The target is a MarR family transcriptional regulator from Haladaptatus.

Target sequence: MDEDTVALGVELLSKLEHPELSVAEAVDRIETVTTNPALTRTILDEAEKRGVIERENGIIRPQGGGYLRFESDVVTKEGDFSCRRCGTGISTGYFMKLDAGEHGPFGSSCIRKVTGRE

Starting minibinder: MEEKRRKFLKELVKKYNIKNPEEYEMLDFKEKVKLLKKHGLDDEAKILEKVVKESRSYKDGKLSLNPAKIRSSSSYKRLSEEFKKDLKKVLKQ

Predicted complex (target, then binder):
């Protein structure tokens, strides 16, 4: 459902730890949720409306103040996965436990890149 | 700037209500290829089409777009930066 996708995208943006992102960087993270450009625009607009992000001159600043606690908000699963961000084969998948749903799998480096943690 | 490129970028600005050059990055990759071809920007269309095609991977038996591979490509980055620079000029007019 489009509403579920938007909710997941907005919640993802609320968990970002970057002090700021370019639009390209923000879209990179949103593309782990959806590649539909209309939904990407809706996610950014809704996140801004809710105060989850600020947007100015092509710069995006997450305002959520929260971040994932890897001990409790990230689940690992063993298997044969493709990283949702980069498509690389991985044996350990990292999943974000978001209120809107479980989001993944990611490789360990990609989940850190997406969230801005290293 | 070449007149074909100017017309292409003006169409993007109008169709997608672009307010700043970075919004180029919000646009659909396949639509960019389509519009480049429409405006006779064949060299640019070939570059982007090749990157999109080479970056696809199979997911669940389907050939799927891989945006991270596209965005990490040096040829995409170079072309994207050229278009964003030219978009800045178009938006000033």
């Amino acid at each position: 459902m489009d509403e579920d996708t938007v909710a997941l995208g907005v919640e993802l943006l609320s968990k970002l730890e970057h002090p700021e992102l370019s639009v390209a960087e923000a879209v990179d993270r949103i593309e782990t949720v959806t590649t539909n450009p209309a939904l990407t625009r809706t996610i950014l607009d809704e996140a801004e409306k809710r105060g989850v992000i600020e947007r100015e001159n092509g710069i995006i600043r997450p305002q959520g103040g929260g971040y994932l606690r890897f001990e409790s908000d990230v689940v690992t699963k063993e298997g044969d996965f493709s990283c949702r961000r980069c498509g690389t084969g991985i044996s350990t998948g990292y999943f974000m436990k978001l209120d809107a749903g479980e989001h993944g799998p990611f490789g360990s480096s990609c989940i850190r890149k997406v969230t801005g943690r290293e | 700037m070449e007149e074909k490129r100017r017309k292409f970028l003006k169409e993007l600005v109008k169709k997608y209500n672009i307010k700043n050059p970075e919004e180029y990055e919000m646009l659909d990759f396949k639509e960019k290829v389509k519009l480049l071809k429409k405006h006779g920007l064949d060299d640019e269309a070939k570059i982007l089409e090749k990157v999109v095609k080479e970056s696809r991977s199979y997911k669940d038996g389907k050939l799927s777009l891989n945006p991270a591979k596209i965005r990490s490509s040096s040829s995409y980055k170079r072309l994207s930066e050229e278009f964003k620079k030219d978009l800045k000029k178009v938006l000033k007019q």

Every structure here is a computed model, and the binding outcomes drawn from those models are predictions rather than measurements.

## Mutant 1

What does K59E/S64P/K89E do to the starting design, our first running best? Binder K59 grazes target R84, while S64 and K89 make no lasting target contact.

Prediction: The mutant is expected to be a weaker binder, so the running best stands. None of the new residues holds a target contact, leaving the cause unclear.

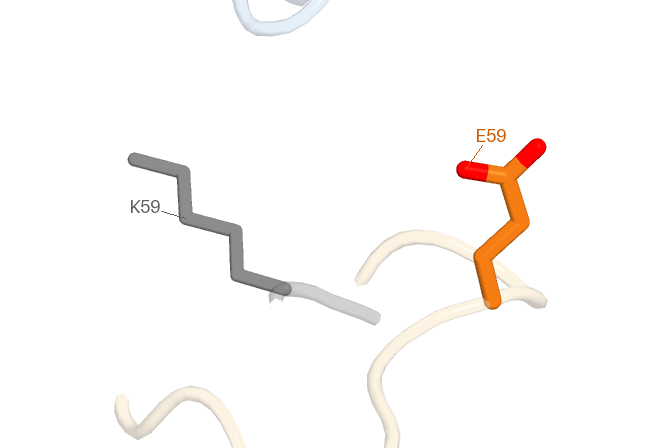
K59E, with the old binder overlaid on the new pose and no target residue near enough to draw; close-ups show old side chains in gray, new ones in orange and target residues in blue. Here and below, any dashes link polar atoms that lie close in one sampled model; some don't hold up in repeat predictions, and the text doesn't count them.

## Mutant 2

How does Y16L/E25M/F29A fare? Binder E25 rests against target A24, while Y16 and F29 only brush target R41 and E31, respectively.

Prediction: The combination is predicted to be severely damaging and is dropped. No reliable binding arrangement emerges. Losing two aromatic rings might unsettle the binder's own packing, but E25M could also contribute.

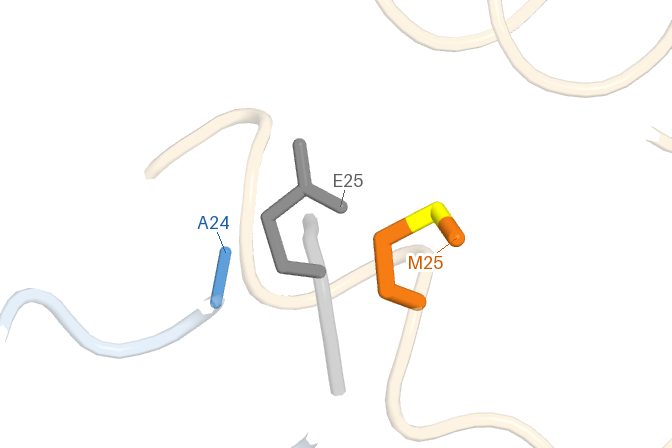
E25M beside target A24.

## Mutant 3

What about shortening an acidic side chain with E23D? In the binder's second helix, E23 makes glancing contact with target R41.

Prediction: The substitution should be tolerated, with no clear gain, and is not kept. D23 forms a salt bridge with target R55, and binder R71 settles against target V27. Binder K59, however, now lies near target R84, and repulsion between these positive charges may offset the benefit.

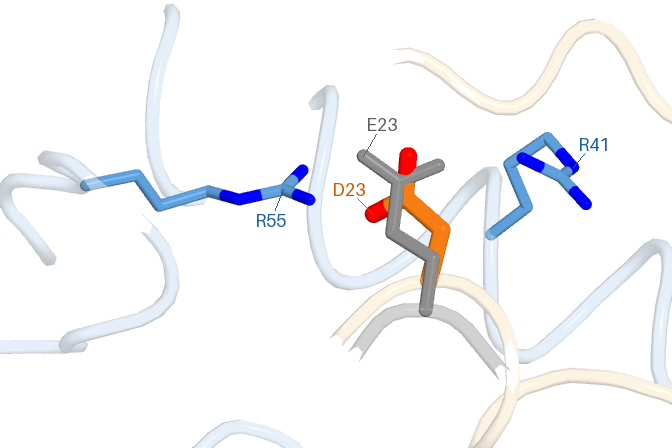
E23D with target R41 and R55.

## Mutant 4

Does S57G matter? S57, in the binder's first strand, has no persistent contact with the target.

Prediction: Binding is expected to be about the same, and the running best stays. G57 makes no steady contact either, so the serine side chain appears dispensable.

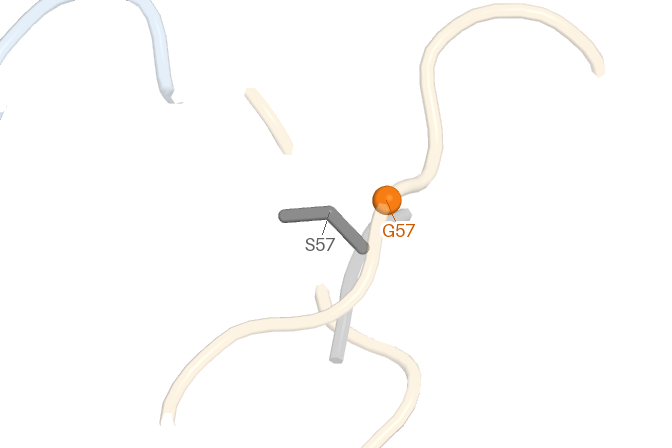
S57G, with no target residue close enough to show.

## Mutant 5

What happens with P67E? P67, in the binder's fifth helix, sits against target E31 and T35.

Prediction: This mutant is expected to be a far weaker binder and is discarded. The model finds no convincing placement for it. Glutamate probably brings an unwelcome negative charge toward target E31, while also removing a rigid ring suited to the start of a helix.

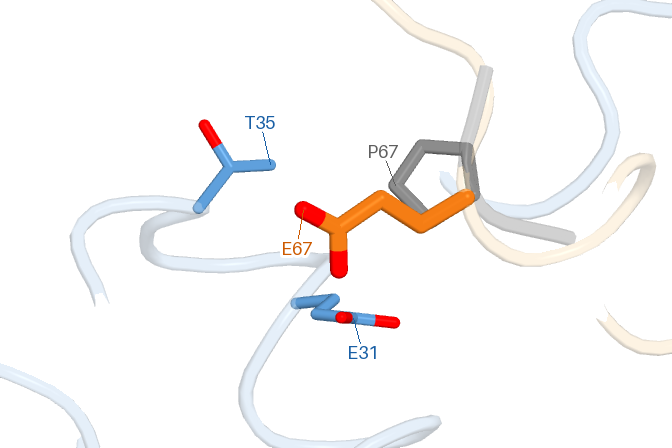
P67E overlaid on the earlier pose, with target E31 and T35.

## Mutant 6

Where does E23S/K59R/R71Q lead? Binder R71 forms a salt bridge with target E31, while E23 and K59 lightly touch target R41 and R84, respectively.

Prediction: These substitutions are predicted to be highly damaging and are left behind. No dependable complex is modeled. Neutral glutamine cannot preserve the salt bridge, which is a plausible cause, though the three changes cannot be separated.

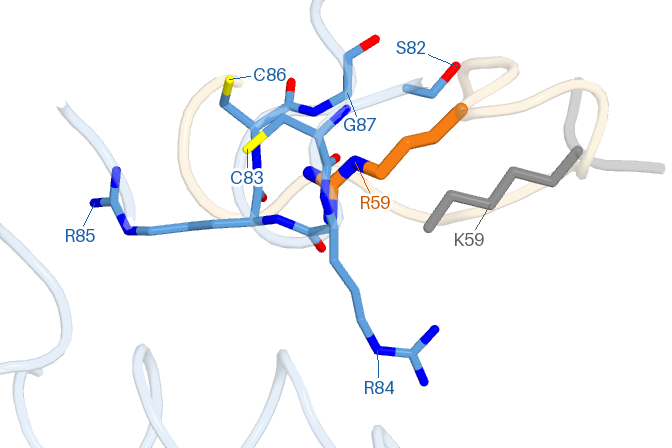
K59R overlaid on the earlier pose, beside target residues S82 through G87.

## Mutant 7

How does the second helix take E22R/E23K/M26F? Binder E22 lies against target V23 and G58, E23 skims R41, and M26 nestles among V23, R41 and L44.

Prediction: A much weaker binder is expected, so none is kept. The binder has no trustworthy position on the target. Two new positive charges may be repelled by target R41 and R55, and the rigid phenylalanine may fit poorly.

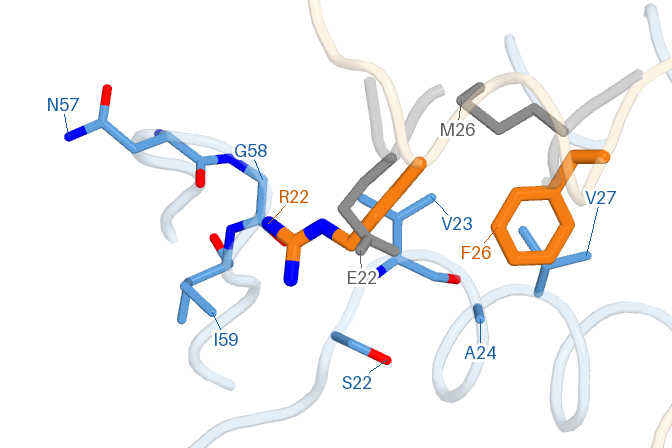
M26F and E22R overlaid on the earlier pose, near target V23, A24, V27 and G58.

## Mutant 8

What comes of E23D/M26I/L65P? Binder E23 grazes target R41, M26 contacts V23, R41 and L44, and L65, in the second strand, has no steady target partner.

Prediction: The set is predicted to be strongly advantageous and becomes the running best. D23 pairs with target R55, I26 packs against V23 and R41, and P65 makes no lasting contact. Binder N66 shifts its hydrogen bond from the backbone of target C86 to that of R85, while K59 sits near the like-charged R84.

Since E23D alone changes little, the gain probably involves the other substitutions. Branched isoleucine may fit more snugly, or proline may stiffen the approach to N66.

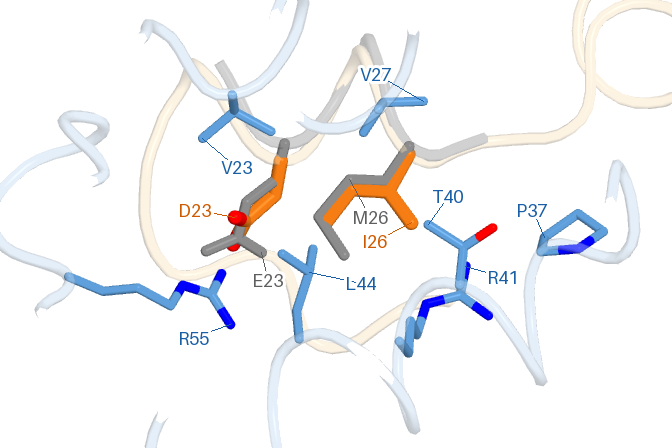
M26I and E23D with target residues including V23, R41, L44 and R55.

## Mutant 9

What is the effect of D28S? D28, in a binder loop, leans on target P37.

Prediction: The change is predicted to be tolerated without improvement, so D28 stays. Serine keeps the P37 contact, suggesting that it does not depend on a negative charge.

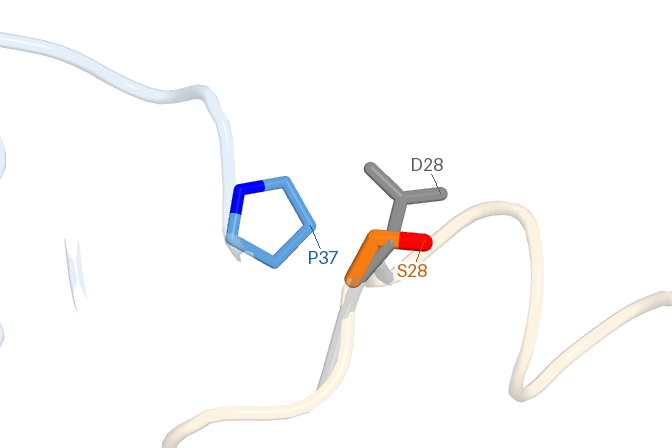
D28S beside target P37.

## Mutant 10

How does K59L compare? In the binder's first strand, K59 holds a positive charge close to target R84.

Prediction: The mutant is expected to be a stronger binder and takes over as the running best. L59 packs against R84. Leucine likely removes the repulsion while offering a nonpolar surface to the arginine's hydrocarbon stem.

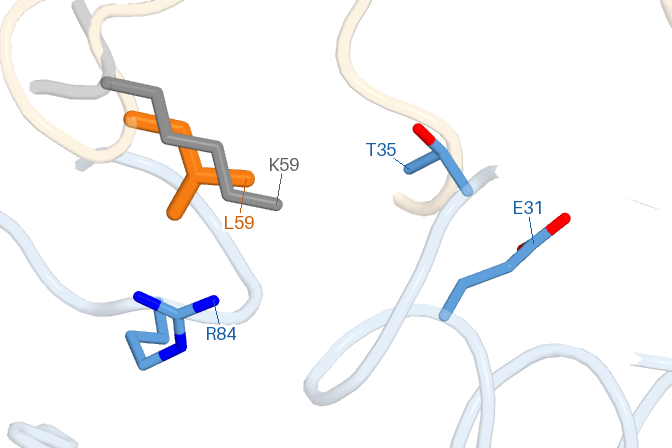
K59L with target R84, E31 and T35.

## Mutant 11

What does an aromatic ring do in I26Y? In the running best, I26 is surrounded by target V23, T40, R41 and L44.

Prediction: Tyrosine is predicted to be damaging, and isoleucine stays. Y26 retains V23 and L44 and reaches V27, but loses T40 and R41. Although binder E25 also gains a contact with target V23, the broad ring seems a poorer match for this patch.

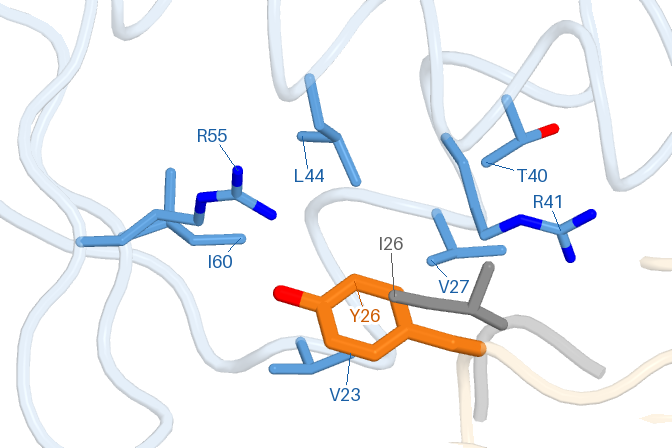
I26Y among target residues including V23, V27, T40, R41 and L44.

## Mutant 12

What follows from L27E? L27, a binder loop residue, only just reaches target R41.

Prediction: This is expected to be a weaker binder and is set aside. E27 does form a salt bridge with R41, while binder I26 gains target P37 and P67 loses T35. The new pairing may not repay the cost of stripping water from the charges, or leucine may help support the loop.

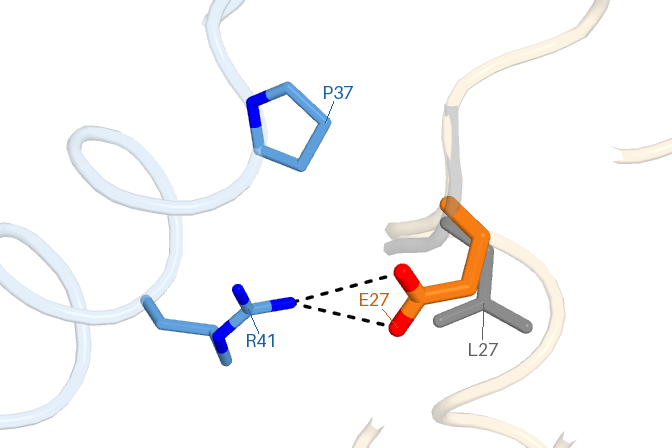
L27E with target P37 and R41.

## Mutant 13

Does removing a charge with E22Q make a difference? Binder E22 rests on target V23 and G58.

Prediction: The substitution looks neutral for predicted binding, and E22 is retained. Q22 keeps both contacts, so shape probably matters more here than negative charge.

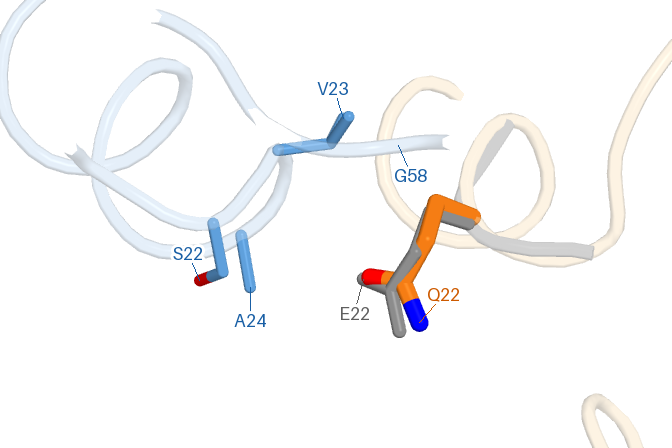
E22Q with target S22, V23, A24 and G58.

## Mutant 14

How does Y16R/E22R/Y58F turn out? Binder E22 contacts target V23 and G58, while Y16 and Y58 lightly brush target R41 and S82, respectively.

Prediction: The trio is predicted to be very damaging and is rejected. The binder adopts a different pose, with neither new arginine holding a contact and F58 grazing target G104 and P105. Added positive charge may disfavor the original site, although no single substitution can be blamed.

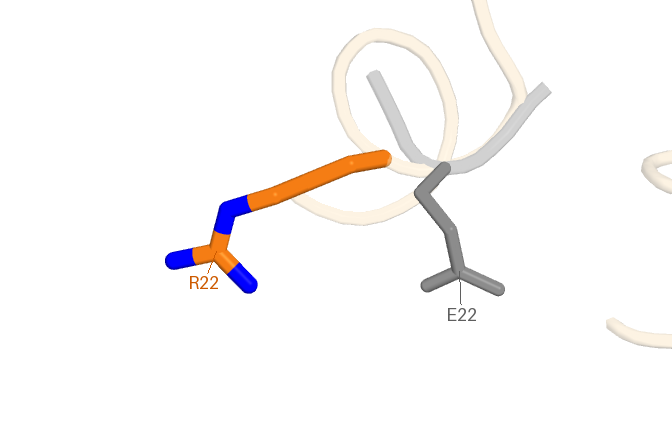
E22R, with the old binder overlaid on the new pose and no target residue within drawing range.

## Mutant 15

What does L12I/V52S/S57G bring? L12 and V52, in the binder's first and fourth helices, have no steady target contacts, and S57 now skims target G87.

Prediction: A stronger binder is expected, making this the running best. I12 and S52 still lack steady contacts, and G57 lightly touches target C86 and G87. Elsewhere, binder Y16 and I26 gain target P37, and E25 gains V23. In exchange, I26 loses V23, P67 loses T35, and binder D60 loses a salt bridge with target R84.

The benefit may come indirectly, from a reseating of the binder. S57G alone is neutral in the starting design, and no substitution can be singled out here.

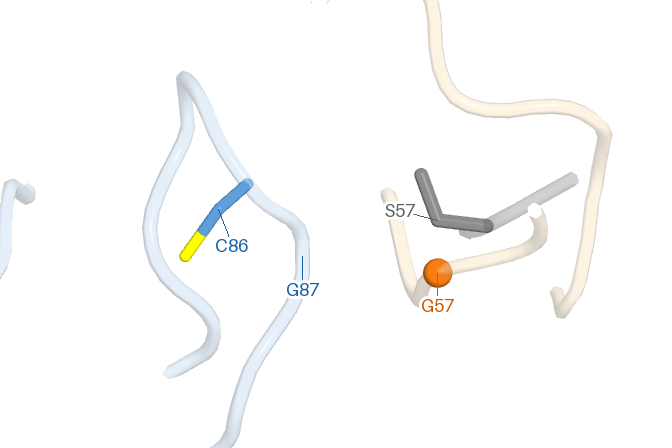
S57G beside target C86 and G87.

## Mutant 16

What results from I47K/S55G/L87M? None of these binder residues steadily touches the target: I47 is in the fourth helix, S55 in a loop and L87 in the sixth helix.

Prediction: The mutant is expected to be a much weaker binder and is not adopted. The new residues make no steady contacts either, yet binder Y16, E25 and D28 lose their packing against target P37, V23 and T35, respectively. A disturbance of the binder's fold could explain these distant effects.

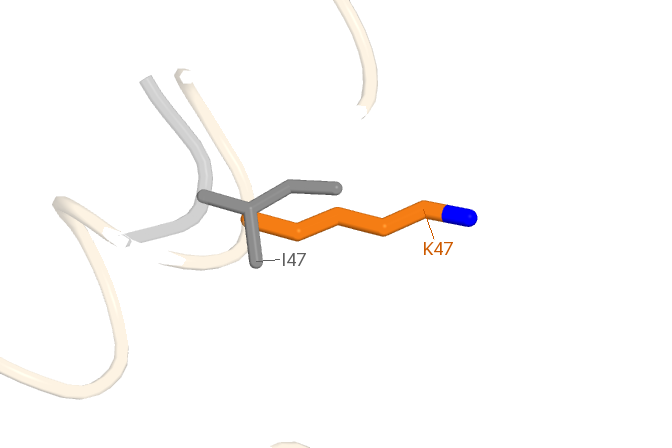
I47K, with no target residue near enough to appear.

## Mutant 17

What about I26E/Y58K/K69R? Binder I26 packs against target P37, T40, R41 and L44, Y58 makes a backbone-to-backbone hydrogen bond with G87, and K69 grazes C86 and T88.

Prediction: Together these are predicted to be severely damaging, leaving the running best unchanged. No credible docked structure emerges. Putting a charge in place of the well-packed isoleucine is a likely liability, though the other substitutions may contribute.

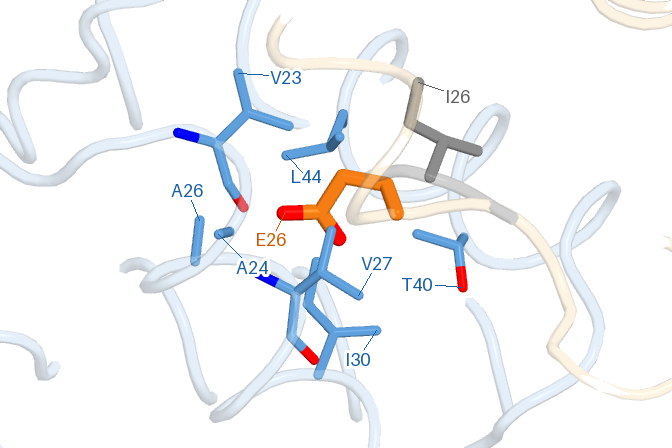
I26E overlaid on the earlier pose, near target residues including V23, V27, T40 and L44.

## What the predictions favor

The best design overall is mutant 15, carrying L12I/E23D/M26I/V52S/S57G/K59L/L65P. It is expected to be a far stronger binder than the starting design, and its interface is modeled with confidence.

Final sequence: MEEKRRKFLKEIVKKYNIKNPEDYEILDFKEKVKLLKKHGLDDEAKILEKVSKESRGYLDGKLSPNPAKIRSSSSYKRLSEEFKKDLKKVLKQ

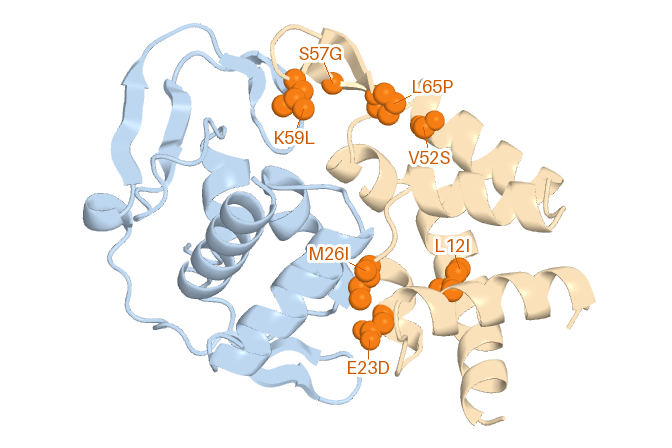
The final complex, with the target in pale blue, the binder in pale orange and side chains that differ from the start as orange spheres.

Against target P37, T40, R41 and L44, the predictions favor a branched, nonpolar residue at binder position 26, with isoleucine preferred to tyrosine. Binder Y16, D28 and E31 also surround target P37, while E22 and E25 cover V23 and D23 pairs with R55. Positions 22 and 28 accept neutral polar side chains of similar or smaller size.

At target E31, the favored arrangement is binder P67 for packing and a positive R71 for a salt bridge. Along the target's R84 to G87 stretch, binder N66 and Y58 hydrogen-bond to the backbone and A68 packs against R85. Nonpolar leucine is preferred to lysine at position 59, near target R84.

The predictions argue against glutamate at binder positions 27 and 67, even where it gains a salt bridge, as at 27. Less certainly, because these changes come in groups, they disfavor positive charges at 16, 22 and 23, a negative charge at 26, and loss of the binder's hydrophobic residues such as F29 and I47.